Mutations in a minibinder designed against DNA damage-inducible protein I

Target, DNA damage-inducible protein I: MKIELTIDRMKKLPDGALPALESELLKRLSKQFDDCQLTIKRASNDGLTVFGGDKKEVEHILQETWESADEWFY

Starting binder: SSPKEIVTMRVIALNAQALARNIVKVRKTTSKKKRASYLKKAFEYHSNILQIEKDARGNKRLLRRLKRLIKLLFSRRGVTVEEMEAILKKYQ

Predicted starting complex, target first:
């Protein structure tokens, strides 16, 4: 499964946010899916693309991850 | 939720968590130098949140969800929106 998450570069992120998010998302995705590859990019638009898997399951994990940001982003 | 809303919710969550963290640090420190550093970050992250909220003005459902998420993350840190605003106003 390959997951590409694109964040509009006009949306500012706090220092250290991208590495922390990448680490936590990959951790959570790997608990549910084998051979998971995650790429987080800054580009002109927001987007989510899922190859070889269920986009809705991935979206659910993404939503849980930032609704619990206090648990992993210090 | 659309992919754009999912990404927007994540960006707001990261900024809100980082903002709350720096507000707590402002409350705890007696160092002027450290307080200035925490405040600089707090102003930056608050500005990021305000821009996201401004861009979401045309979508009242999304804006309500963003504000609810900010309040939730702040409460988990023992921070209110009113306290954050008061601290930033005091030091601006």
């Amino acid at each position: 499964m390959k997951i590409e998450l694109t964040i509009d570069r006009m949306k500012k992120l706090p220092d250290g946010a991208l590495p922390a998010l990448e680490s936590e998302l990959l951790k959570r995705l790997s608990k549910q899916f084998d051979d998971c590859q995650l790429t987080i990019k800054r580009a002109s638009n927001d987007g989510l693309t899922v190859f070889g898997g269920d986009k809705k399951e991935v979206e659910h994990i993404l939503q849980e991850t930032w609704e619990s940001a206090d648990e992993w982003f210090y | 939720s659309s992919p754009k809303e999912i990404v927007t919710m994540r960006v707001i969550a990261l900024n809100a968590q980082a903002l709350a963290r720096n507000i707590v640090k402002v409350r705890k420190t007696t160092s002027k130098k450290k307080r200035a550093s925490y405040l600089k970050k707090a102003f930056e992250y608050h500005s990021n949140i305000l821009q996201i909220e401004k861009d979401a003005r045309g979508n009242k459902r999304l804006l309500r969800r963003l504000k609810r998420l900010i309040k939730l993350l702040f409460s988990r840190r023992g921070v209110t929106v009113e306290e954050m605003e008061a601290i930033l106003k005091k030091y601006q």

All structures and binding effects described here were inferred by computation, and none was observed experimentally.

1. The variant Ile6Leu + Leu72Lys was predicted to bind about as well as the starting binder, which remained the working design. The starting binder could not be placed reliably on the target, so there were no earlier contacts for comparison. In the variant, Leu6 in helix 1 lay against target Glu59, while Lys72 in helix 3 only grazed target Glu67.

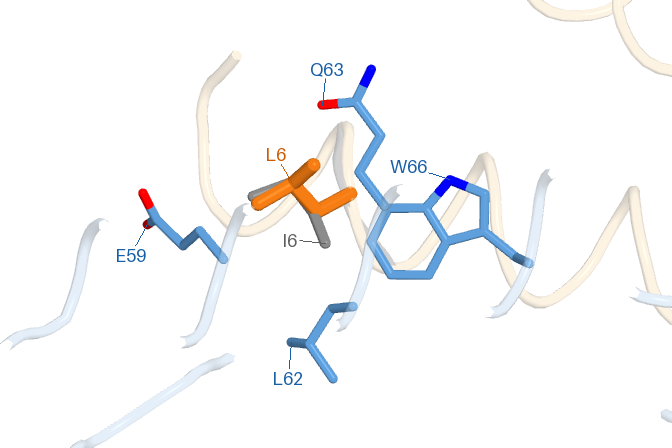
Ile6Leu near target Glu59, Leu62, Gln63 and Trp66, with the old side chain in gray, the new one in orange and target residues in blue. Throughout, dashed lines are the polar contacts of just the one model drawn; the text follows the consensus of the predictions, so the two can differ.

2. Ile6Leu + Val11Pro + Leu14Phe, all in helix 1, was disfavored by the calculation. The binder again lacked a dependable placement, so contacts could not explain the result. Proline has no backbone amide hydrogen and may have disturbed the helix.

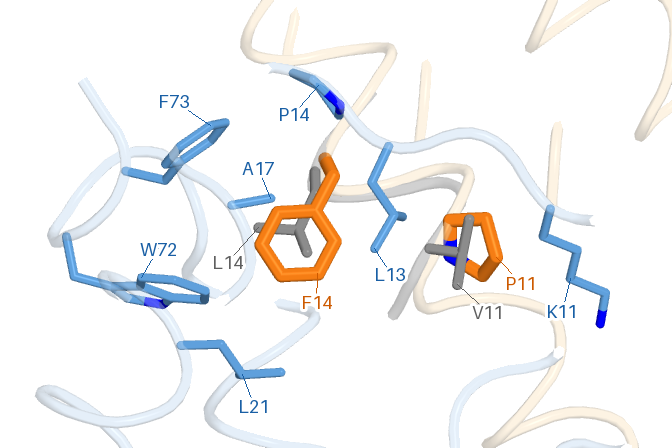
Leu14Phe and Val11Pro with target Lys11, Leu13, Pro14, Ala17, Trp72 and Phe73.

3. Pro3Trp + Leu14Trp + Arg77Ile was predicted to bind worse. It added bulky aromatic rings to helix 1 and removed a positive charge from helix 3, but no credible complex emerged to show which mattered.

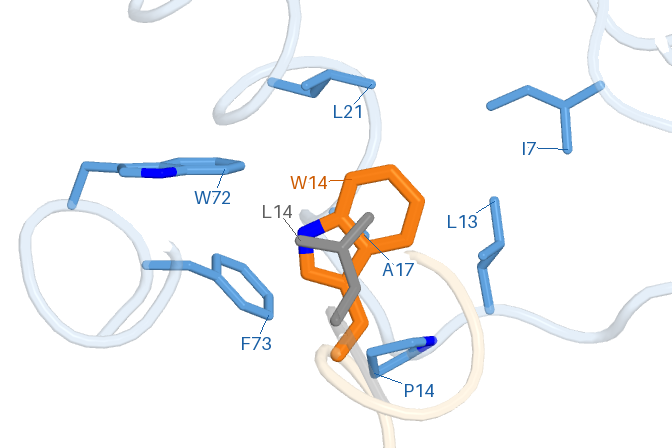
Leu14Trp with target Leu13, Pro14, Ala17, Leu21, Trp72 and Phe73.

4. The calculation disfavored Met9Ile + Tyr45Phe + Arg76Glu. These mutations introduced a branched side chain in helix 1, removed a hydroxyl in helix 2 and reversed a charge in helix 3. The binding mode stayed unresolved, as did the cause of the decline.

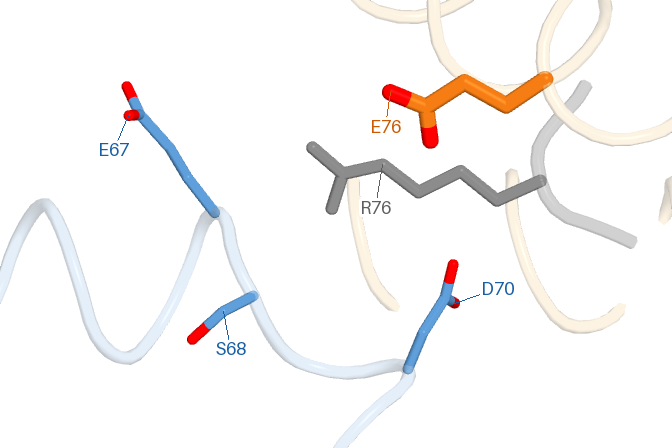
Arg76Glu with target Glu67, Ser68 and Asp70.

5. Ile6Arg + Gln17Asn left predicted binding about the same and was not kept. The variant did, however, adopt a defined position. In helix 1, Arg6 formed a salt bridge with target Glu59, and Asn17 rested against target Ala69 and Asp70 while hydrogen bonding to the backbone of Phe73. These plausible contacts brought no net gain.

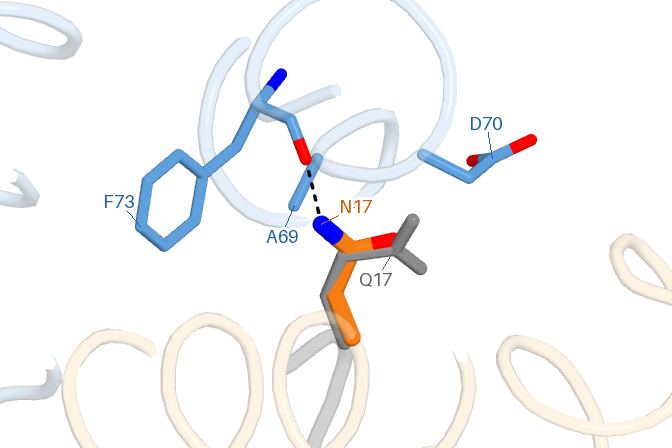
Gln17Asn with target Ala69, Asp70 and Phe73.

6. Ala18Pro + Arg76Lys was predicted to bind worse, and its position on the target was uncertain. The lysine preserved the charge in helix 3, whereas a proline within helix 1 could have bent it and was the likelier culprit.

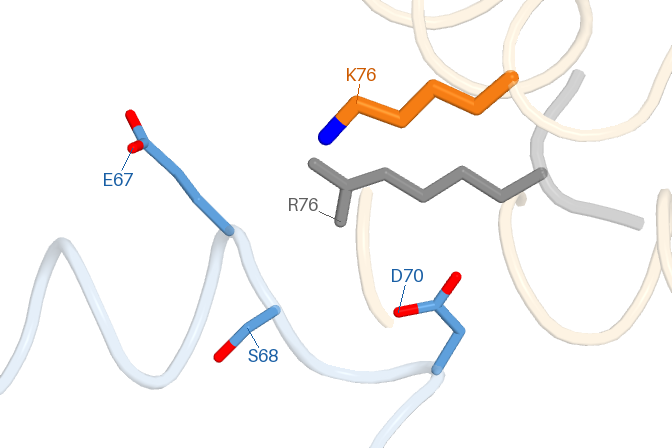
Arg76Lys with target Glu67, Ser68 and Asp70.

7. Leu14Trp + Leu72Ser, in helices 1 and 3, was disfavored and gave no trustworthy interface. Every variant with an aromatic residue at binder position 14 had now fared worse. This suggested limited room there, although other mutations had always been present.

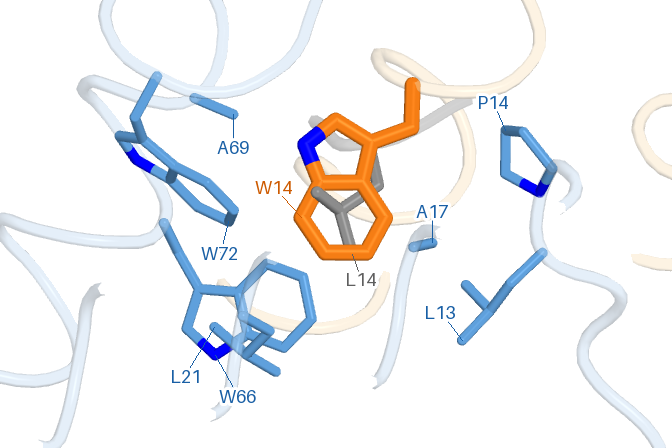
Leu14Trp with target Leu13, Pro14, Ala17, Leu21, Trp66 and Trp72.

8. For Met9Trp + Arg77Asp, the prediction was worse binding. Neither the larger side chain in helix 1 nor the charge reversal in helix 3 could be assessed without a settled complex. The starting binder was still the working design.

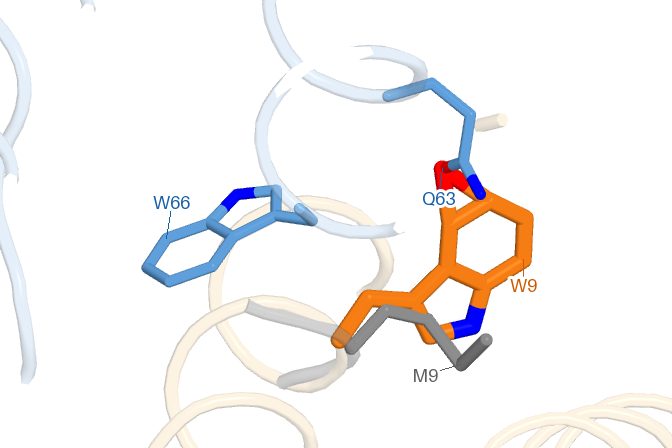
Met9Trp with target Gln63 and Trp66.

9. Arg76Lys + Arg77Val + Val81Ile was favored by the calculation and became the working design. The binder now had a defined placement, with Lys76 in helix 3 lying against target Asp70, forming a salt bridge with it and hydrogen bonding to the backbone of Glu67. A positive side chain suited this acidic stretch, but the replaced arginine was also positive, and the same mutation had appeared in the disfavored variant 6. Val77 and Ile81, the latter in helix 4, made no persistent contact with the target and may have acted through the binder's fold.

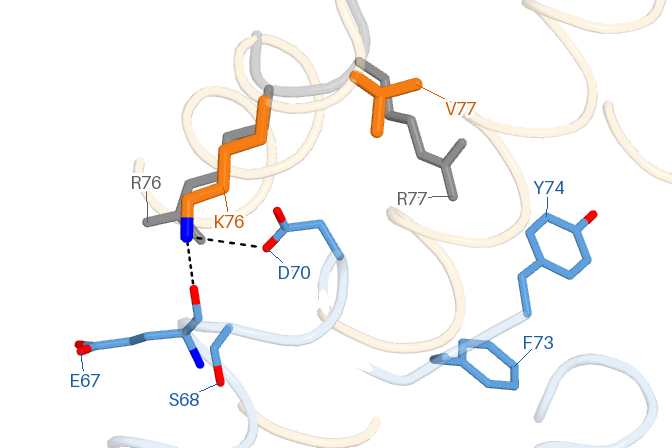
Arg76Lys and Arg77Val with target Glu67, Ser68, Asp70, Phe73 and Tyr74.

10. Gln17Asn + Ser47Ala was predicted to bind better, and both mutations were carried forward. Gln17 had leaned on target Ala69, Asp70 and Phe73; the shorter Asn17 kept Ala69 and hydrogen bonded to the Phe73 backbone. Binder Arg21 and Tyr45 gained hydrogen bonds to the backbones of target Asp70 and Asp15, respectively. Position 47 had no lasting target contact before or after, though alanine could have stabilized helix 2. Since Asn17 had brought no evident gain in variant 5, it could not be credited alone.

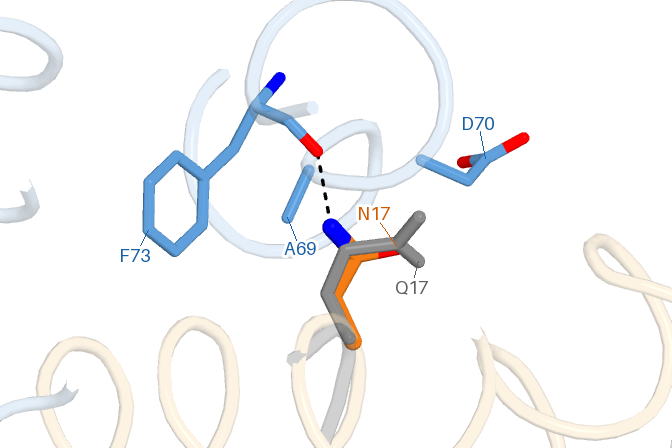
Gln17Asn with target Ala69, Asp70 and Phe73.

11. Asn15Leu + Arg21Thr was predicted to bind far worse. Both original residues had tied helix 1 to target loops: Asn15 hydrogen bonded to the backbone of Lys12, and Arg21 to the backbones of Asp70 and Phe73 while lying against Tyr74. Leucine's side chain cannot hydrogen bond, and threonine lacks arginine's reach, which may explain why the binder lost its defined placement.

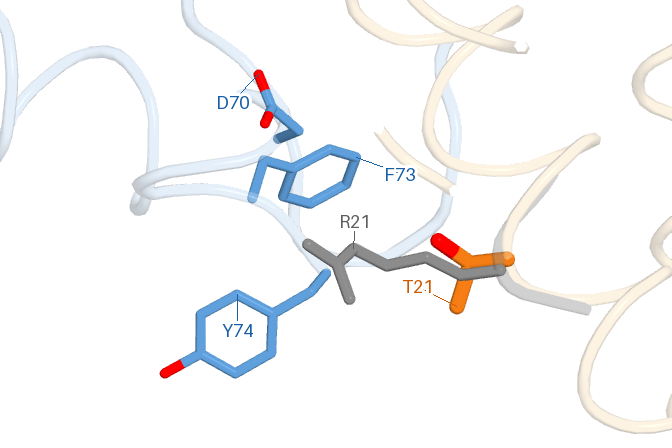
Arg21Thr with target Asp70, Phe73 and Tyr74.

12. The calculation strongly disfavored Tyr45Asp + Val77Asn. Tyr45 in helix 2 had covered target Pro14 and hydrogen bonded to the backbone of Asp15, whereas Val77 had only brushed target Asp70. The variant could no longer be positioned with confidence. Losing the aromatic ring was a possible cause, but this pair could not separate it from an effect of Asn77 on helix 3.

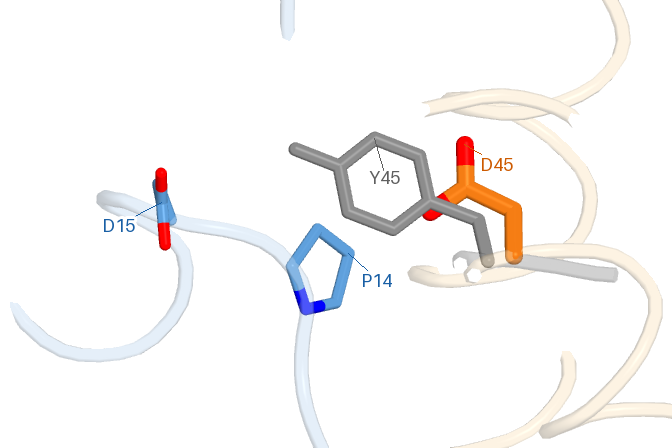
Tyr45Asp with target Pro14 and Asp15.

13. Asn15Ile + Asn48Glu was predicted to bind worse. Ile15 exchanged the hydrogen bond to the backbone of target Lys12 for nonpolar contact with Pro14. Glu48 in helix 2 lay against Lys12, as the asparagine had, without forming a salt bridge. Binder Val7 and Leu73 gained contacts with target Lys11 and Asp70, but binder Pro3 lost Gly47, and Ile6 lost Glu59 and Trp66. Together with variant 11, this suggested a preference for a polar residue at position 15.

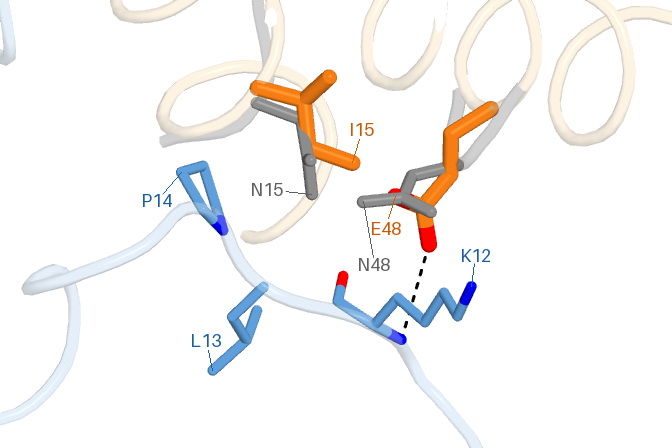
Asn15Ile and Asn48Glu with target Lys12, Leu13 and Pro14.

14. Lys4Glu + Arg10Leu was predicted to bind far better and became the working design. Arg10 in helix 1 had sat among target Leu21, Leu25, Leu62 and Trp66, hydrogen bonding to the Leu62 backbone. Leu10 instead nestled against Leu5, Leu62 and Trp66, plausibly avoiding the cost of burying a charge in a hydrophobic pocket. Position 4 stayed peripheral, with lysine skimming target Asp46 and glutamate skimming Lys11 and Asp46. Binder Lys76 also gained a salt bridge with target Glu71. The leucine offered the clearer explanation, though it was not tested alone.

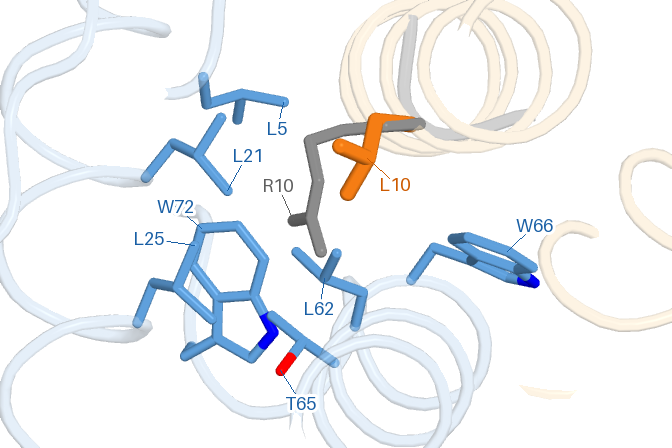
Arg10Leu with target Leu5, Leu21, Leu25, Leu62 and Trp66.

15. Met9Phe + Leu72Ile was neither favored nor disfavored, and was set aside. Phe9 lay against target Trp66 just as methionine had, while position 72 lost its marginal contact with target Glu67. Binder Leu14 and Leu69 lost contact with target Ala17 and Glu67, respectively, and the salt bridge from Lys76 to Glu71 disappeared, all at little apparent cost.

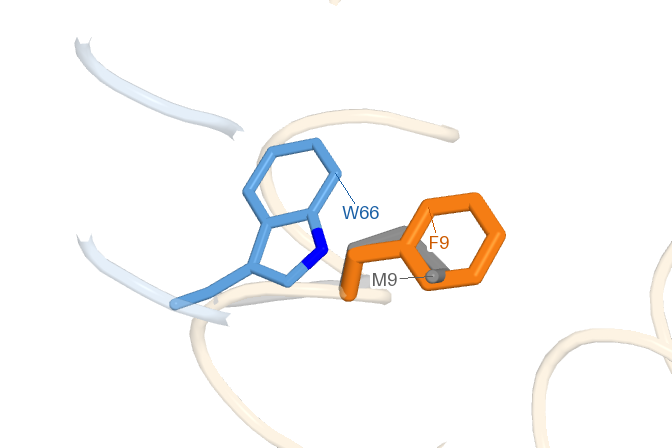
Met9Phe with target Trp66.

16. Predicted binding was essentially unchanged by Val7Ile + Leu73Val, so the working design stood. The larger Ile7 kept valine's contacts with target Ile7 and Asp46 and also reached Leu5. In helix 3, the smaller Val73 gave up target Ala69 and scarcely met Trp66. Binder Leu10 shifted from target Leu5 and Leu62 to Leu21, suggesting that hydrophobic contacts had mainly been redistributed.

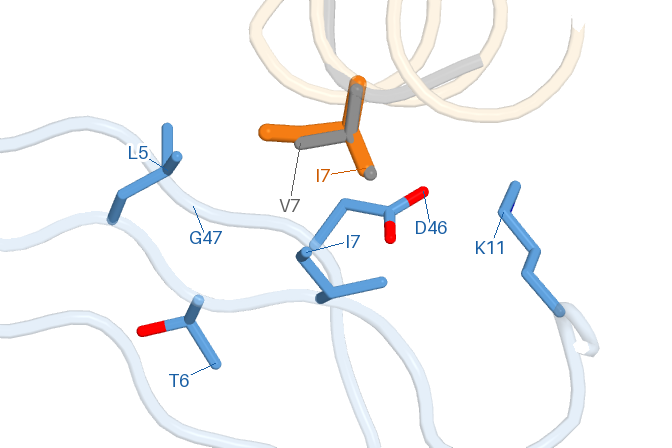
Val7Ile with target Leu5, Thr6, Ile7, Lys11, Asp46 and Gly47.

17. Pro3Asp + Tyr45Asp was predicted to bind about equally well and was not adopted. Asp3, at the start of helix 1, kept proline's contact with target Gly47 and added a hydrogen bond to the Leu48 backbone and a salt bridge with Lys55, though it approached the similarly charged Glu59. Asp45 lost tyrosine's hydrogen bond to target Asp15 and most of its contact with Pro14, while binder Glu44 no longer sat close to Asp15. Gains may have offset losses. Despite variant 12, Tyr45 was therefore dispensable in this setting, with Leu10 and Asp3 present.

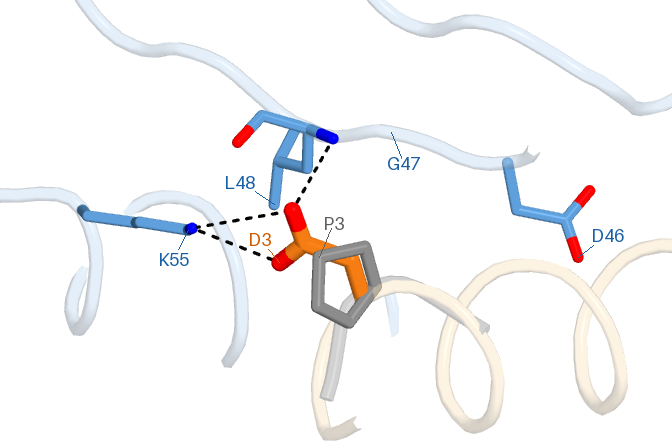
Pro3Asp with target Asp46, Gly47, Leu48 and Lys55.

18. The calculation was largely indifferent to Leu14Met + Lys76Glu, which was not retained. Flexible Met14 kept leucine's contacts with target Pro14, Ala17, Trp72 and Phe73 and extended to Leu13 and Leu21. Glu76 forfeited lysine's salt bridges with target Asp70 and Glu71 and its hydrogen bond to Glu67, and placed a negative charge beside Asp70. Either the methionine compensated or those polar contacts contributed less than they appeared to.

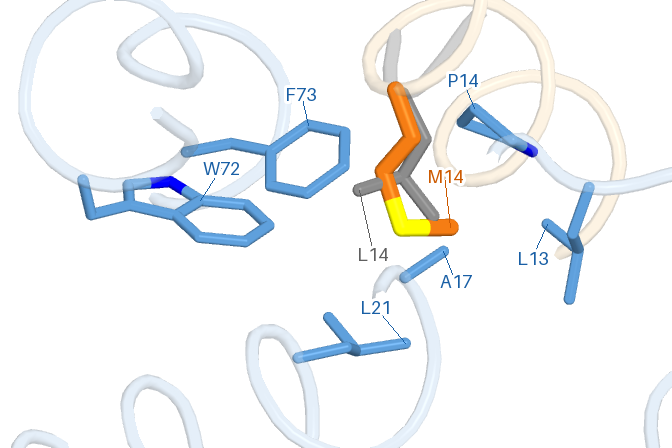
Leu14Met with target Leu13, Pro14, Ala17, Leu21, Trp72 and Phe73.

19. Glu4Asn + Leu10Ile + Arg65Asn made little difference to predicted binding and was not kept. Asn4 replaced a glancing contact with a hydrogen bond to target Asp46. Ile10 retained target Leu5 and Trp66 and traded Leu62 for Leu21, while position 65 in helix 3 lost its faint contact with Trp66. This fitted the idea that an aliphatic residue at position 10 mattered more than the glutamate at position 4.

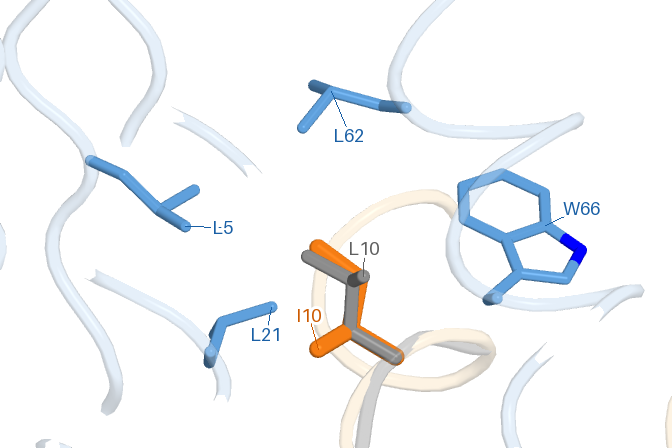
Leu10Ile with target Leu5, Leu21, Leu62 and Trp66.

The best design overall was variant 14, which carried Lys4Glu + Arg10Leu + Gln17Asn + Ser47Ala + Arg76Lys + Arg77Val + Val81Ile. It was predicted to bind far better than the starting binder, with a confidently modelled interface.

Final binder: SSPEEIVTMLVIALNANALARNIVKVRKTTSKKKRASYLKKAFEYHANILQIEKDARGNKRLLRRLKRLIKLLFSKVGVTIEEMEAILKKYQ

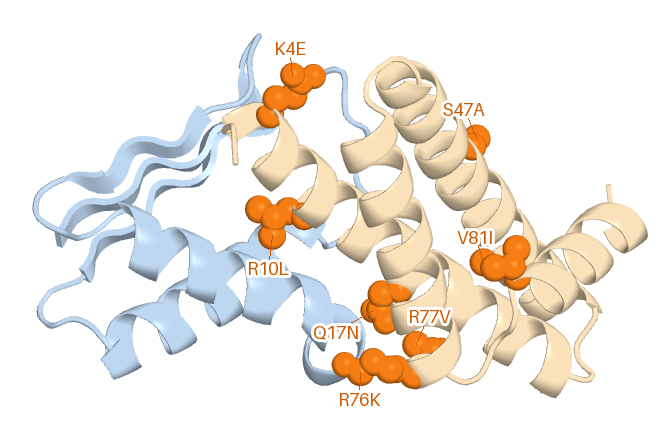
The final complex, with the target in pale blue, the binder in pale orange and side chains that differ from the start as orange spheres.

The predictions favored a binder whose first helix presented a hydrophobic face to the target. Position 10 suited leucine or isoleucine, against target Leu5 and Trp66, and position 14 suited leucine or methionine, against target Pro14, Ala17, Trp72 and Phe73. Binder Ile6, Met9, Ala13 and Leu69 further surrounded Trp66, while Val7 and Val11 met target Ile7 and Leu13, respectively. Modest enlargement at positions 7 and 9 brought no evident benefit.

Around this core, the predictions favored polar side chains that reached the target's loop backbone: Asn15 to Lys12, Asn17 to Phe73, and Arg21 to Asp70 and Phe73. Binder Tyr45 on target Pro14 and Lys76 beside target Asp70 and Glu71 were chemically well matched, but each could be replaced alongside another mutation once the core was hydrophobic.

The features to avoid, as inferred from mutations that always came in combination, were a buried charge at position 10, aromatic bulk at 14, proline within helix 1 at 11 or 18, a nonpolar residue at 15 and a short side chain at 21.